# Fitting a nanobody to pyrroline-5-carboxylate reductase

How can a binder cover nonpolar side chains when charges and backbone groups, well satisfied by water, lie right beside them? That is the problem at this site on pyrroline-5-carboxylate reductase from Bacilli, an enzyme of proline synthesis. Every structure and binding outcome here is computed, and none is measured.

Target sequence: MKKILFIGAGSMAEALIQGWIKQKVFSPQEIYVTNRSDKERLHFLQETYGIHCMFDQAIYRQADLIILAMKPKDAIAAMRELKPKITPQSAILSILAGIGIGTITELLGSRPVARVMPNTSATIGMSASGIAFNNEVSTAQRILFLQLLEAVGSVIEVDEDQLHAVTALSGSGPAYIYYLMEAFERVGTEVGLSKDTVRLLMTQTLAGTAEMLKQSEEEPDVLRKKVTSPGGTTEAGIQALEQYQFNEAIEACIKEAEARSRSLANG

Starting nanobody: QVQLVESGGGLVRTGGSLRLSCAASGSTLSDYLVKWYRQAPGLQREWIATISPDGSTWYASSVEGRFTGSRENEETVYLYLNNLEPEDTAVYYCEVRDVLARRDYWGQGTQVTVSS

Predicted starting complex, target first:
């Protein structure tokens, strides 16, 4: 039986565990979880999912797959502590923001490494993840890693350098969407609807348009034009967004987020 | 293109045994998880077993201890059904998610009938 060891027990670690068990990918008995100091969190995960916590140190040398899921600020120290406990053959799946494959191999030695940028929707099984591999990942391991991320949403293989763009788009994307919804709620009450009514209408509109984009063969601009009659309310709204330079704002948003991701990885 | 074929079903008496096979045409199963499901008449499809590429297995509680999955070669995954009971009567399917092709493959199913 294969052993999977999580270093870190945060919400993303829980999302992976939940997704793997729900999708019948791994038995709870194959999963071991530790963190630095929060025993109550570990007991919660054990009680909820049936995974192992408080286990023999021999498990570190038996792990075939190690998930790096600690906070990025703790990553260097945690990997230095981990190195003497593990064998050279274990594979790494990292969800650490800003910690590159090169840093992982410097600290843990040469081995198969996958680096993933998921997003917060993983907690409901709807992540949009980018994944990158080093050259030691075999075809069988690549397939395994893709299956593991597909259990919590969509996954796209990218080059490691492209993970900065993934971060700026789908990583931070939930925040951009929440910010947009805040604006709809504020303005919707100014035009006469309650906050609760606006929330309901716009949440359903967001879900419906996302599903339309997934099902359609057509480009977004075609879909937009199909709901935009000449002289209509939609045309007036789009013209206002264009007049206030919506496209330029989006460009600046994504470019600044991507640049910040690159800056944090260097520091 | 992958096509899955289940075989090994049949009629058996209570307490009997069968060996089901899941094989892929045009590819191997060695790198993929293989899941077994069954569907009795009028019921929803039920997950019963997962066989990982490394041979590790996980079973639904309804069949644990009686059913055994194995990988005995790179092309075929087996499910050994032991101590069969009438409630095990169902069509048995294997399923593979080909994550590279982004496709789910299901076999056509093999009928298992357990007489009392």
């Amino acid at each position: 039986m294969k052993k999977i060891l999580f270093i870190g027990a945060g919400s993303m670690a829980e999302a992976l565990i939940q997704g793997w068990i729900k999708q019948k990918v791994f038995s709870p008995q194959e999963i071991y979880v530790t963190n630095r100091s929060d025993k109550e969190r570990l007991h919660f995960l054990q009680e909820t999912y049936g995974i192992h916590c408080m286990f023999d140190q021999a498990i570190y040398r038996q792990a075939d797959l190690i998930i790096l899921a600690m906070k990025p600020k703790d990553a260097i120290a945690a990997m230095r502590e981990l190195k003497p406990k593990i064998t050279p053959q274990s594979a790494i799946l990292s969800i650490l923001a800003g910690i590159g494959i090169g840093t992982i191999t410097e600290l843990l030695g040469s081995r198969p490494v996958a680096r993933v940028m998921p997003n917060t929707s993983a907690t409901i099984g709807m992540s949009a993840s980018g994944i990158a591999f080093n050259n030691e990942v075999s075809t069988a391991q690549r397939i395994l890693f893709l299956q593991l991320l597909e259990a919590v949403g969509s996954v796209i293989e990218v080059d490691e350098d492209q993970l900065h763009a993934v971060t700026a788009l789908s990583g931070s994307g939930p925040a951009y969407i929440y910010y947009l919804m805040e604006a709809f709620e504020r303005v919707g009450t100014e035009v006469g609807l309650s906050k609760d009514t606006v929330r309901l209408l716009m949440t359903q509109t967001l879900a419906g348009t996302a599903e339309m984009l997934k099902q359609s063969e057509e480009e977004p601009d075609v879909l937009r034009k199909k709901v935009t009659s000449p002289g209509g309310t939609t045309e007036a709204g789009i013209q206002a967004l264009e007049q206030y330079q919506f496209n330029e704002a989006i460009e600046a948003c994504i470019k600044e987020a991507e640049a910040r991701s690159r800056s944090l990885a260097n520091g | 293109q992958v096509q899955l074929v289940e075989s090994g079903g049949g009629l058996v008496r209570t307490g009997g045994s069968l060996r089901l096979s899941c094989a892929a045409s045009g590819s191997t199963l060695s790198d993929y998880l293989v899941k077994w499901y069954r569907q009795a008449p009028g019921l929803q499809r039920e997950w019963i077993a997962t066989i990982s590429p490394d041979g590790s297995t996980w079973y639904a509680s309804s069949v644990e201890g009686r059913f055994t999955g194995s990988r005995e070669n790179e092309e075929t995954v087996y499910l050994y059904l032991n101590n069969l009971e009438p409630e095990d009567t169902a069509v048995y399917y294997c399923e593979v998610r080909d994550v590279l092709a982004r496709r789910d493959y299901w076999g056509q199913g093999t009928q298992v009938t357990v007489s009392s």

Numbering runs sequentially along each chain and follows no antibody scheme. All mutations are in the binder, and each variant is compared with the baseline, the best design so far.

## Contacts across the three CDR loops

Q: The binder's Y32, in CDR1, rests against target I143. I'm worried Y32F might wreck binding. Should I be?

A: No, it seems to leave predicted binding alone, and the baseline stays. F32 makes no lasting contact, and binder D31 loses touch with target A140 and I143. These contacts appear to contribute little.

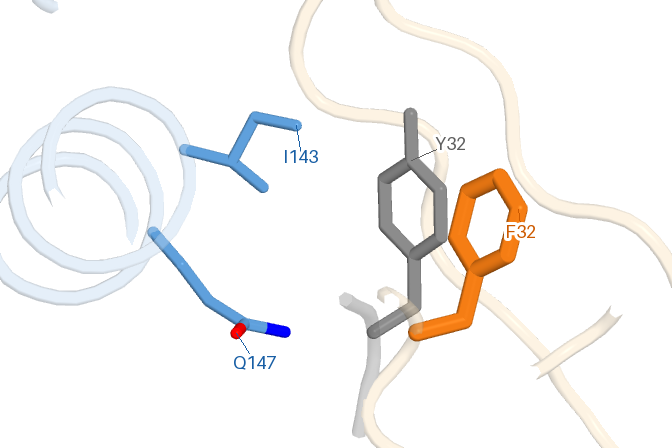
Y32F is shown near target I143 and Q147, with the old side chain gray, the new one orange and target residues blue. In every panel, a dashed line is a polar contact in that particular model; some don't hold up in repeat predictions, and the text doesn't count them.

Q: In CDR3, R102 hydrogen-bonds to the backbone of target V155. Does R102L confer improved recognition of the target?

A: No, predicted recognition worsens sharply, so arginine stays. The variant cannot be placed on the target with confidence. A plausible inference is that a shorter, uncharged side chain suits this spot near the target's acidic E150 poorly.

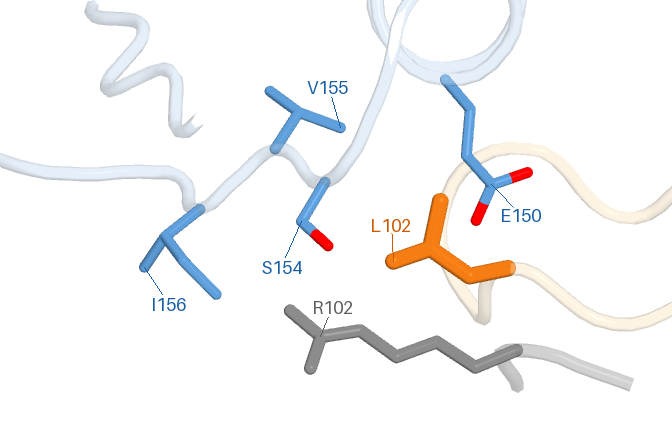
R102L is laid onto the baseline's pose beside target E150, S154, V155 and I156.

Q: L33 in CDR1 lies against target V25. Does L33I strengthen binding?

A: No, modelled binding stays about the same, and leucine is kept. I33 still meets V25 and also reaches target Q147. Either aliphatic shape seems able to cover the valine.

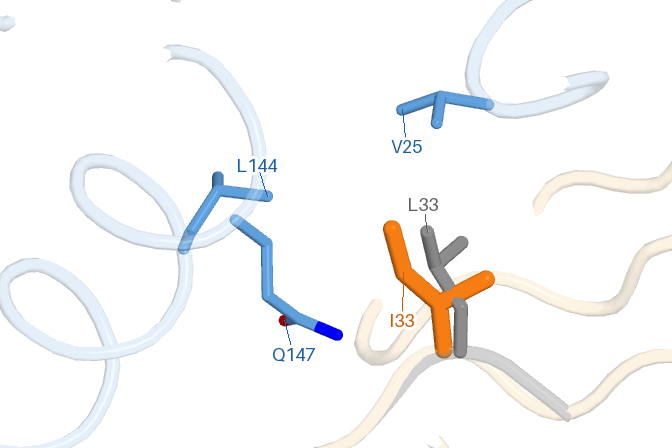
L33I appears with target V25, L144 and Q147.

Q: W58 in CDR2 spreads across target I21, K24, F26, S27 and P28. What happens to binding when the binder carries W58L?

A: Binding is predicted to deteriorate greatly, and the mutation is dropped. No reliable bound arrangement emerges. Leucine probably cannot match the broad, flat face that tryptophan presents to this target loop.

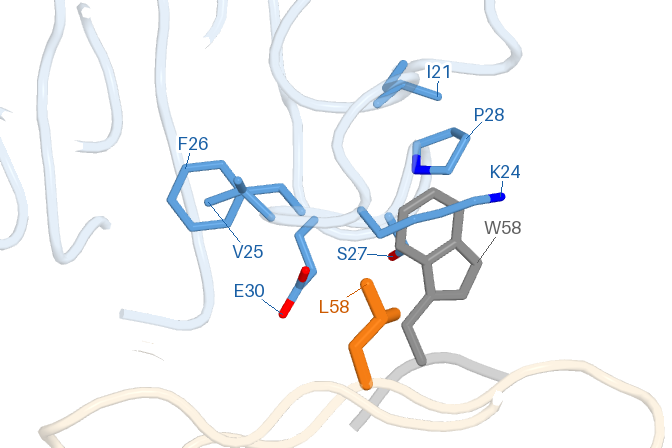
W58L is shown with target I21, K24 through P28, and E30.

Q: D54 in CDR2 only grazes target K2. Could you kindly tell me whether D54E improves affinity?

A: No, computed affinity drops steeply, so aspartate remains. The longer E54 forms a salt bridge with K2, while binder D31 loses its contacts with target A140 and I143. Y32F sheds those same contacts at no apparent cost, so the contacts do not explain this result.

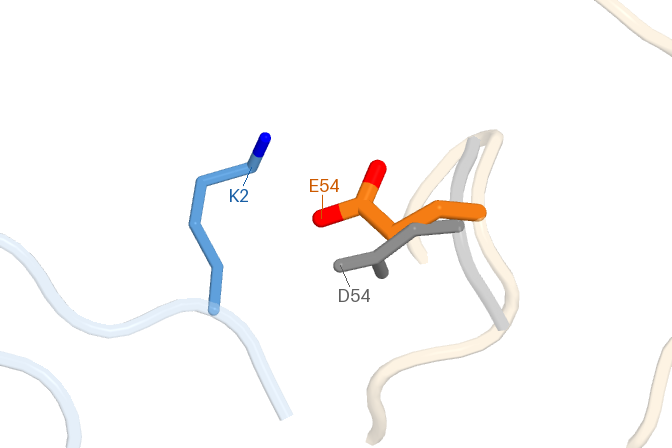
D54E is drawn beside target K2.

Q: Y32 in CDR1 still leans on target I143. Should I worry that Y32N might wreck binding?

A: No, it is predicted to enhance binding, and Y32N joins the baseline. N32 hydrogen-bonds to target Q147, one helical turn from I143. Since phenylalanine here changes little, the gain plausibly comes from a compact amide pairing with the glutamine's amide.

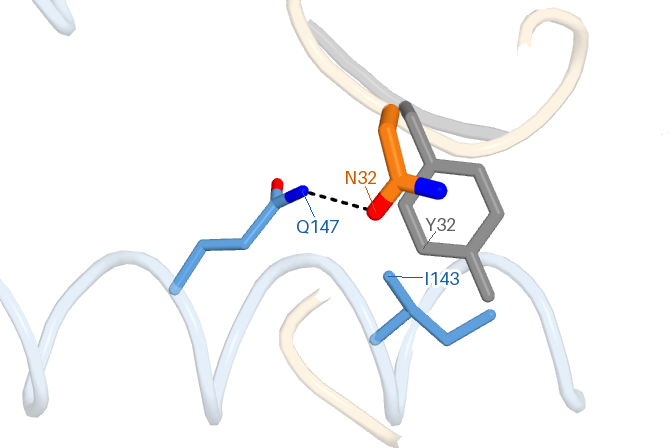
Y32N appears alongside target I143 and Q147.

Q: R102 in CDR3 holds its hydrogen bond to the backbone of target V155. Does R102V improve recognition?

A: No, modelled recognition is far worse, and the baseline stands. Where this variant would sit is uncertain. Like leucine, valine lacks both reach and charge, and either loss could matter.

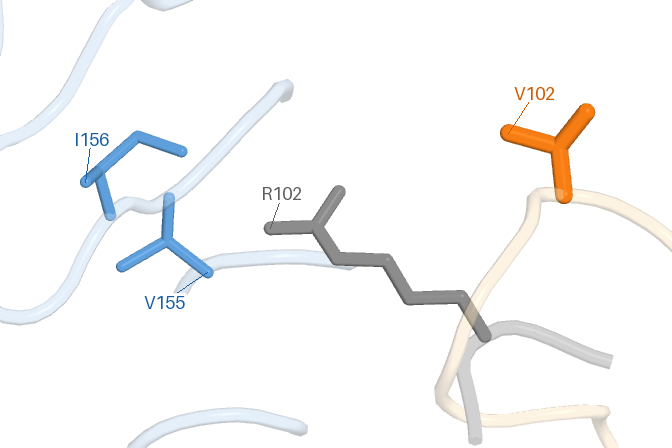
R102V is overlaid on the baseline's pose near target V155 and I156.

Q: The indole of W58 in CDR2 covers target I21, K24 and F26 through P28. Does W58Y strengthen binding?

A: No, predicted binding gets much weaker, so tryptophan stays. The modelled complex is too uncertain to supply contacts. An aromatic ring alone seems insufficient, perhaps because tyrosine offers less surface and a differently placed polar group.

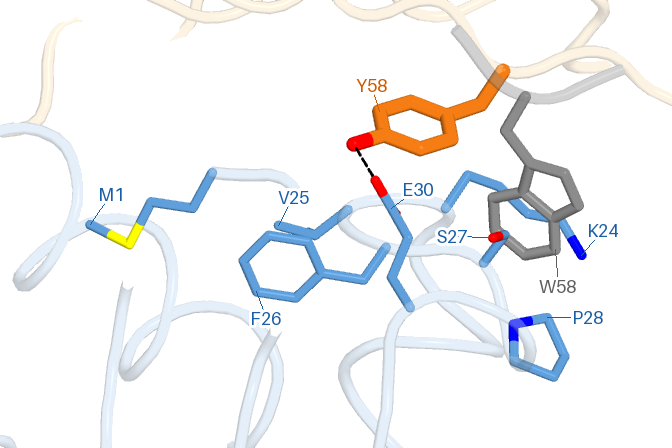
W58Y is shown among target M1, K24 through P28, and E30.

## CDR1 and CDR3 at the target's helix and neighboring strand

Q: R97 in CDR3 forms a salt bridge with target E150. What happens to binding with R97W?

A: Binding is expected to deteriorate, and arginine is retained. W97 lies against E150, but the charge pairing is gone. Covering a carboxylate with a neutral ring is probably a poor exchange for giving it a positive partner.

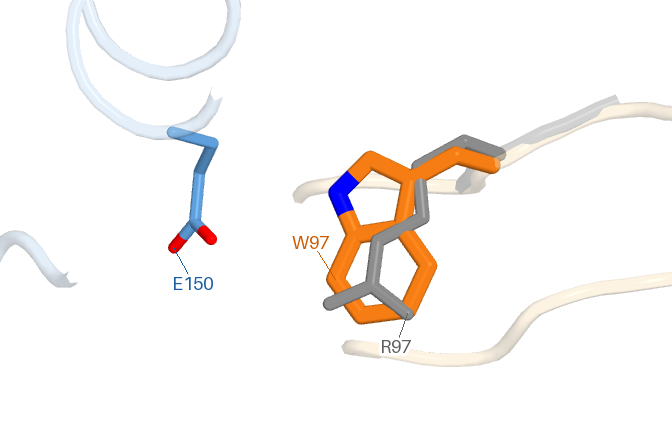
R97W is drawn next to target E150.

Q: In the current baseline, D31 of CDR1 touches target I143. I'd be obliged to know whether D31Y improves affinity.

A: Yes, predicted affinity improves, and the baseline becomes D31Y/Y32N. Y31 extends over target T139, A140 and I143, although binder V99 loses contact with I143. A ring likely suits this largely nonpolar stretch of helix better than a small, charged aspartate that is costly to take out of water.

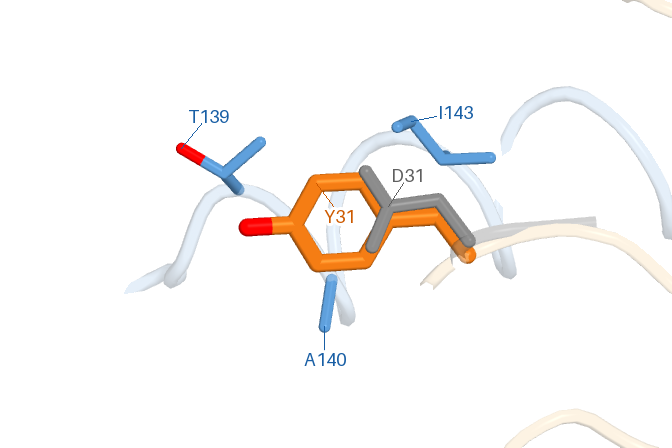
D31Y appears with target T139, A140 and I143.

Q: Y31 in CDR1 now covers target T139, A140 and I143. I'm worried Y31F might spoil binding. Should I be?

A: No, computed binding hardly moves, and tyrosine stays. F31 covers the same residues, suggesting that the ring matters more than the hydroxyl. Binder N32 regains its hydrogen bond to target Q147, which the current baseline's model lacks, while binder L33 gives up a contact with that glutamine.

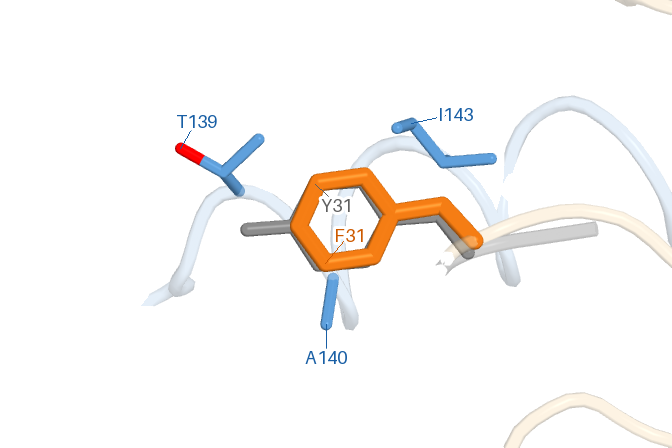
Y31F is shown against target T139, A140 and I143.

Q: V99 in CDR3 nestles against target L146, Q147 and E150. Does V99W confer better recognition?

A: No, recognition is predicted to worsen greatly, so valine is kept. There is no dependable placement to inspect. Valine may already fill the room along the helix, leaving too little for an indole.

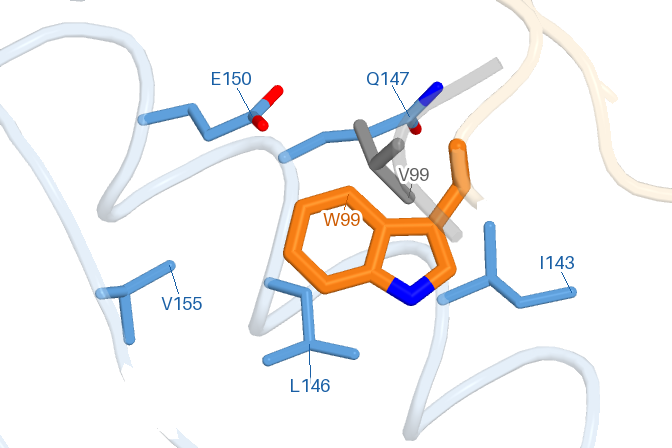
V99W is drawn among target I143, L146, Q147, E150 and V155.

Q: R102 in CDR3 donates a hydrogen bond to the backbone of target V155. Does R102K strengthen binding?

A: No, predicted binding stays about the same, and arginine remains. K102 only brushes target E150 and V155. Again, binder N32 gains its bond to target Q147 as binder L33 loses contact there. Lysine is tolerated without the backbone bond, whereas leucine and valine are not, so length and positive charge may matter more than that bond.

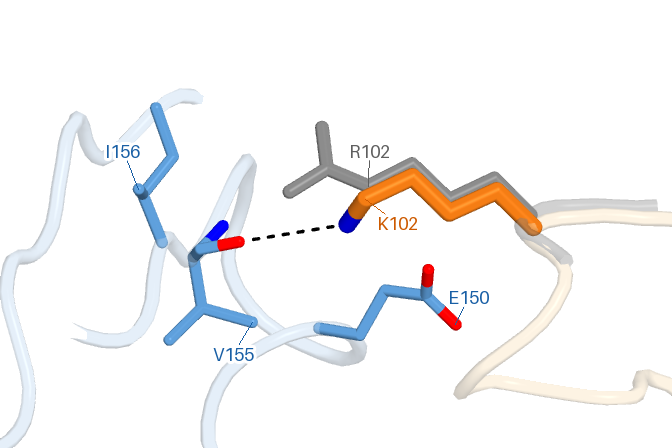
R102K appears beside target E150, V155 and I156.

## CDR2 at the target's loop

Q: W58 in CDR2 spans target I21, K24, F26, S27 and P28. What happens to binding when the binder carries W58F?

A: Modelled binding deteriorates severely, and the baseline is unchanged. F58 touches target K24 through S27 but misses I21 and P28, and binder L100 parts from target I143. The smaller ring apparently covers the middle of the patch without reaching its ends.

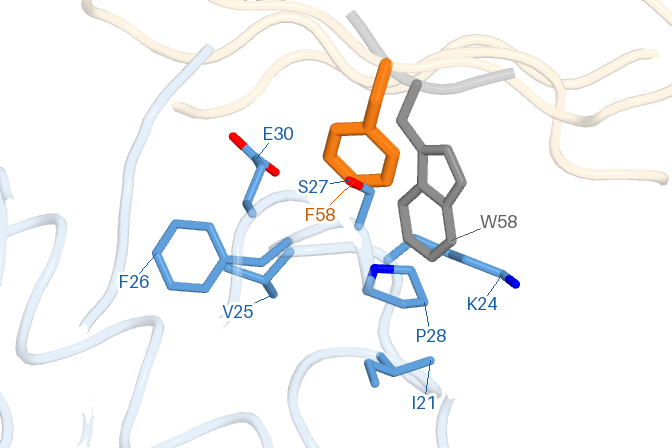
W58F is shown with target I21, K24 through P28, and E30.

Q: With binder W58 still lying across target I21, K24 and F26 through P28, could you tell me whether W58N improves affinity?

A: No, predicted affinity falls a long way, and tryptophan is retained. N58 meets only target S27, and binder K35 no longer rests against target K24. As with the other replacements here, lost coverage is the likely cause.

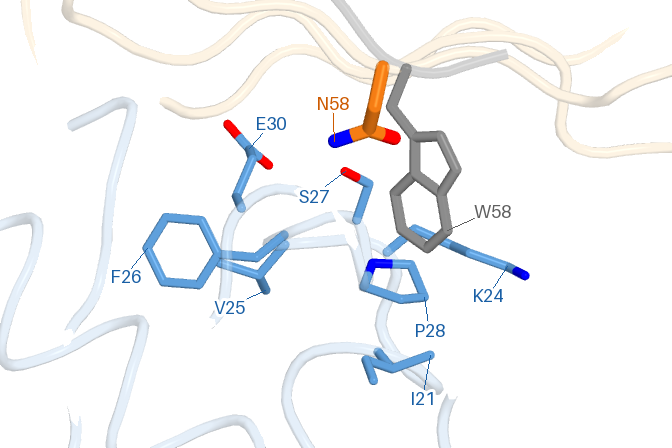
W58N is drawn near target I21, K24 through P28, and E30.

Q: S52 in CDR2 makes only glancing contact with target V25. Should I worry that S52M might wreck binding?

A: Yes, binding is predicted to worsen, so serine stays. M52 settles against target F26, while binder W58 picks up target V25 and loses I21. The added bulk may nudge the tryptophan from its preferred seat.

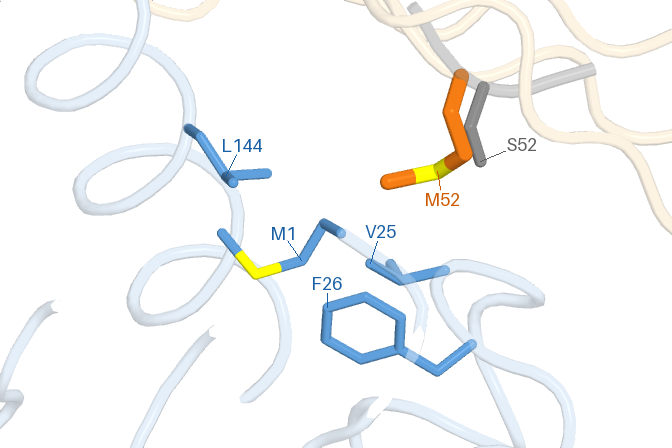
S52M appears with target M1, V25, F26 and L144.

## The whole interface

The best design overall is D31Y/Y32N. It is predicted to bind better than the starting nanobody, and its interface is modelled with confidence.

Final nanobody: QVQLVESGGGLVRTGGSLRLSCAASGSTLSYNLVKWYRQAPGLQREWIATISPDGSTWYASSVEGRFTGSRENEETVYLYLNNLEPEDTAVYYCEVRDVLARRDYWGQGTQVTVSS

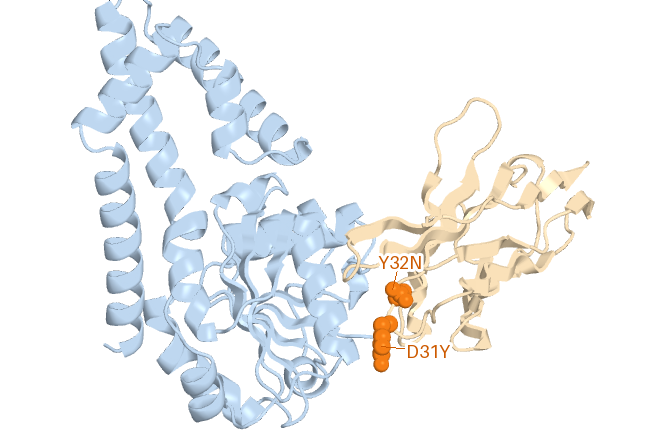
The final complex is shown with the target pale blue, the binder pale orange and the D31Y/Y32N side chains as orange spheres.

At the target's loop, the predictions favor tryptophan at binder position 58, far ahead of leucine, tyrosine, phenylalanine or asparagine. Leucine or isoleucine serves at 33. Binder K35 and T50 hydrogen-bond to the backbone of target Q23 and K24, respectively, and binder W47 rests on K24, though no variant tests these three.

Along the helix, the predictions favor an aromatic ring at binder position 31 and asparagine over a ring at 32. The final model lacks the hydrogen bond from N32 to target Q147, so the basis of that preference is uncertain. In CDR3 they favor arginine at 97 to pair with target E150, a compact valine at 99, and a long, positive side chain at 102, either arginine or lysine.

The changes to avoid, on these predictions, are shrinking binder residue 58, adding bulk at 52 or 99, replacing the charge at 97 or 102 with a nonpolar group, and lengthening D54 to glutamate. That last variant shows that a new salt bridge in a model does not by itself make a better design.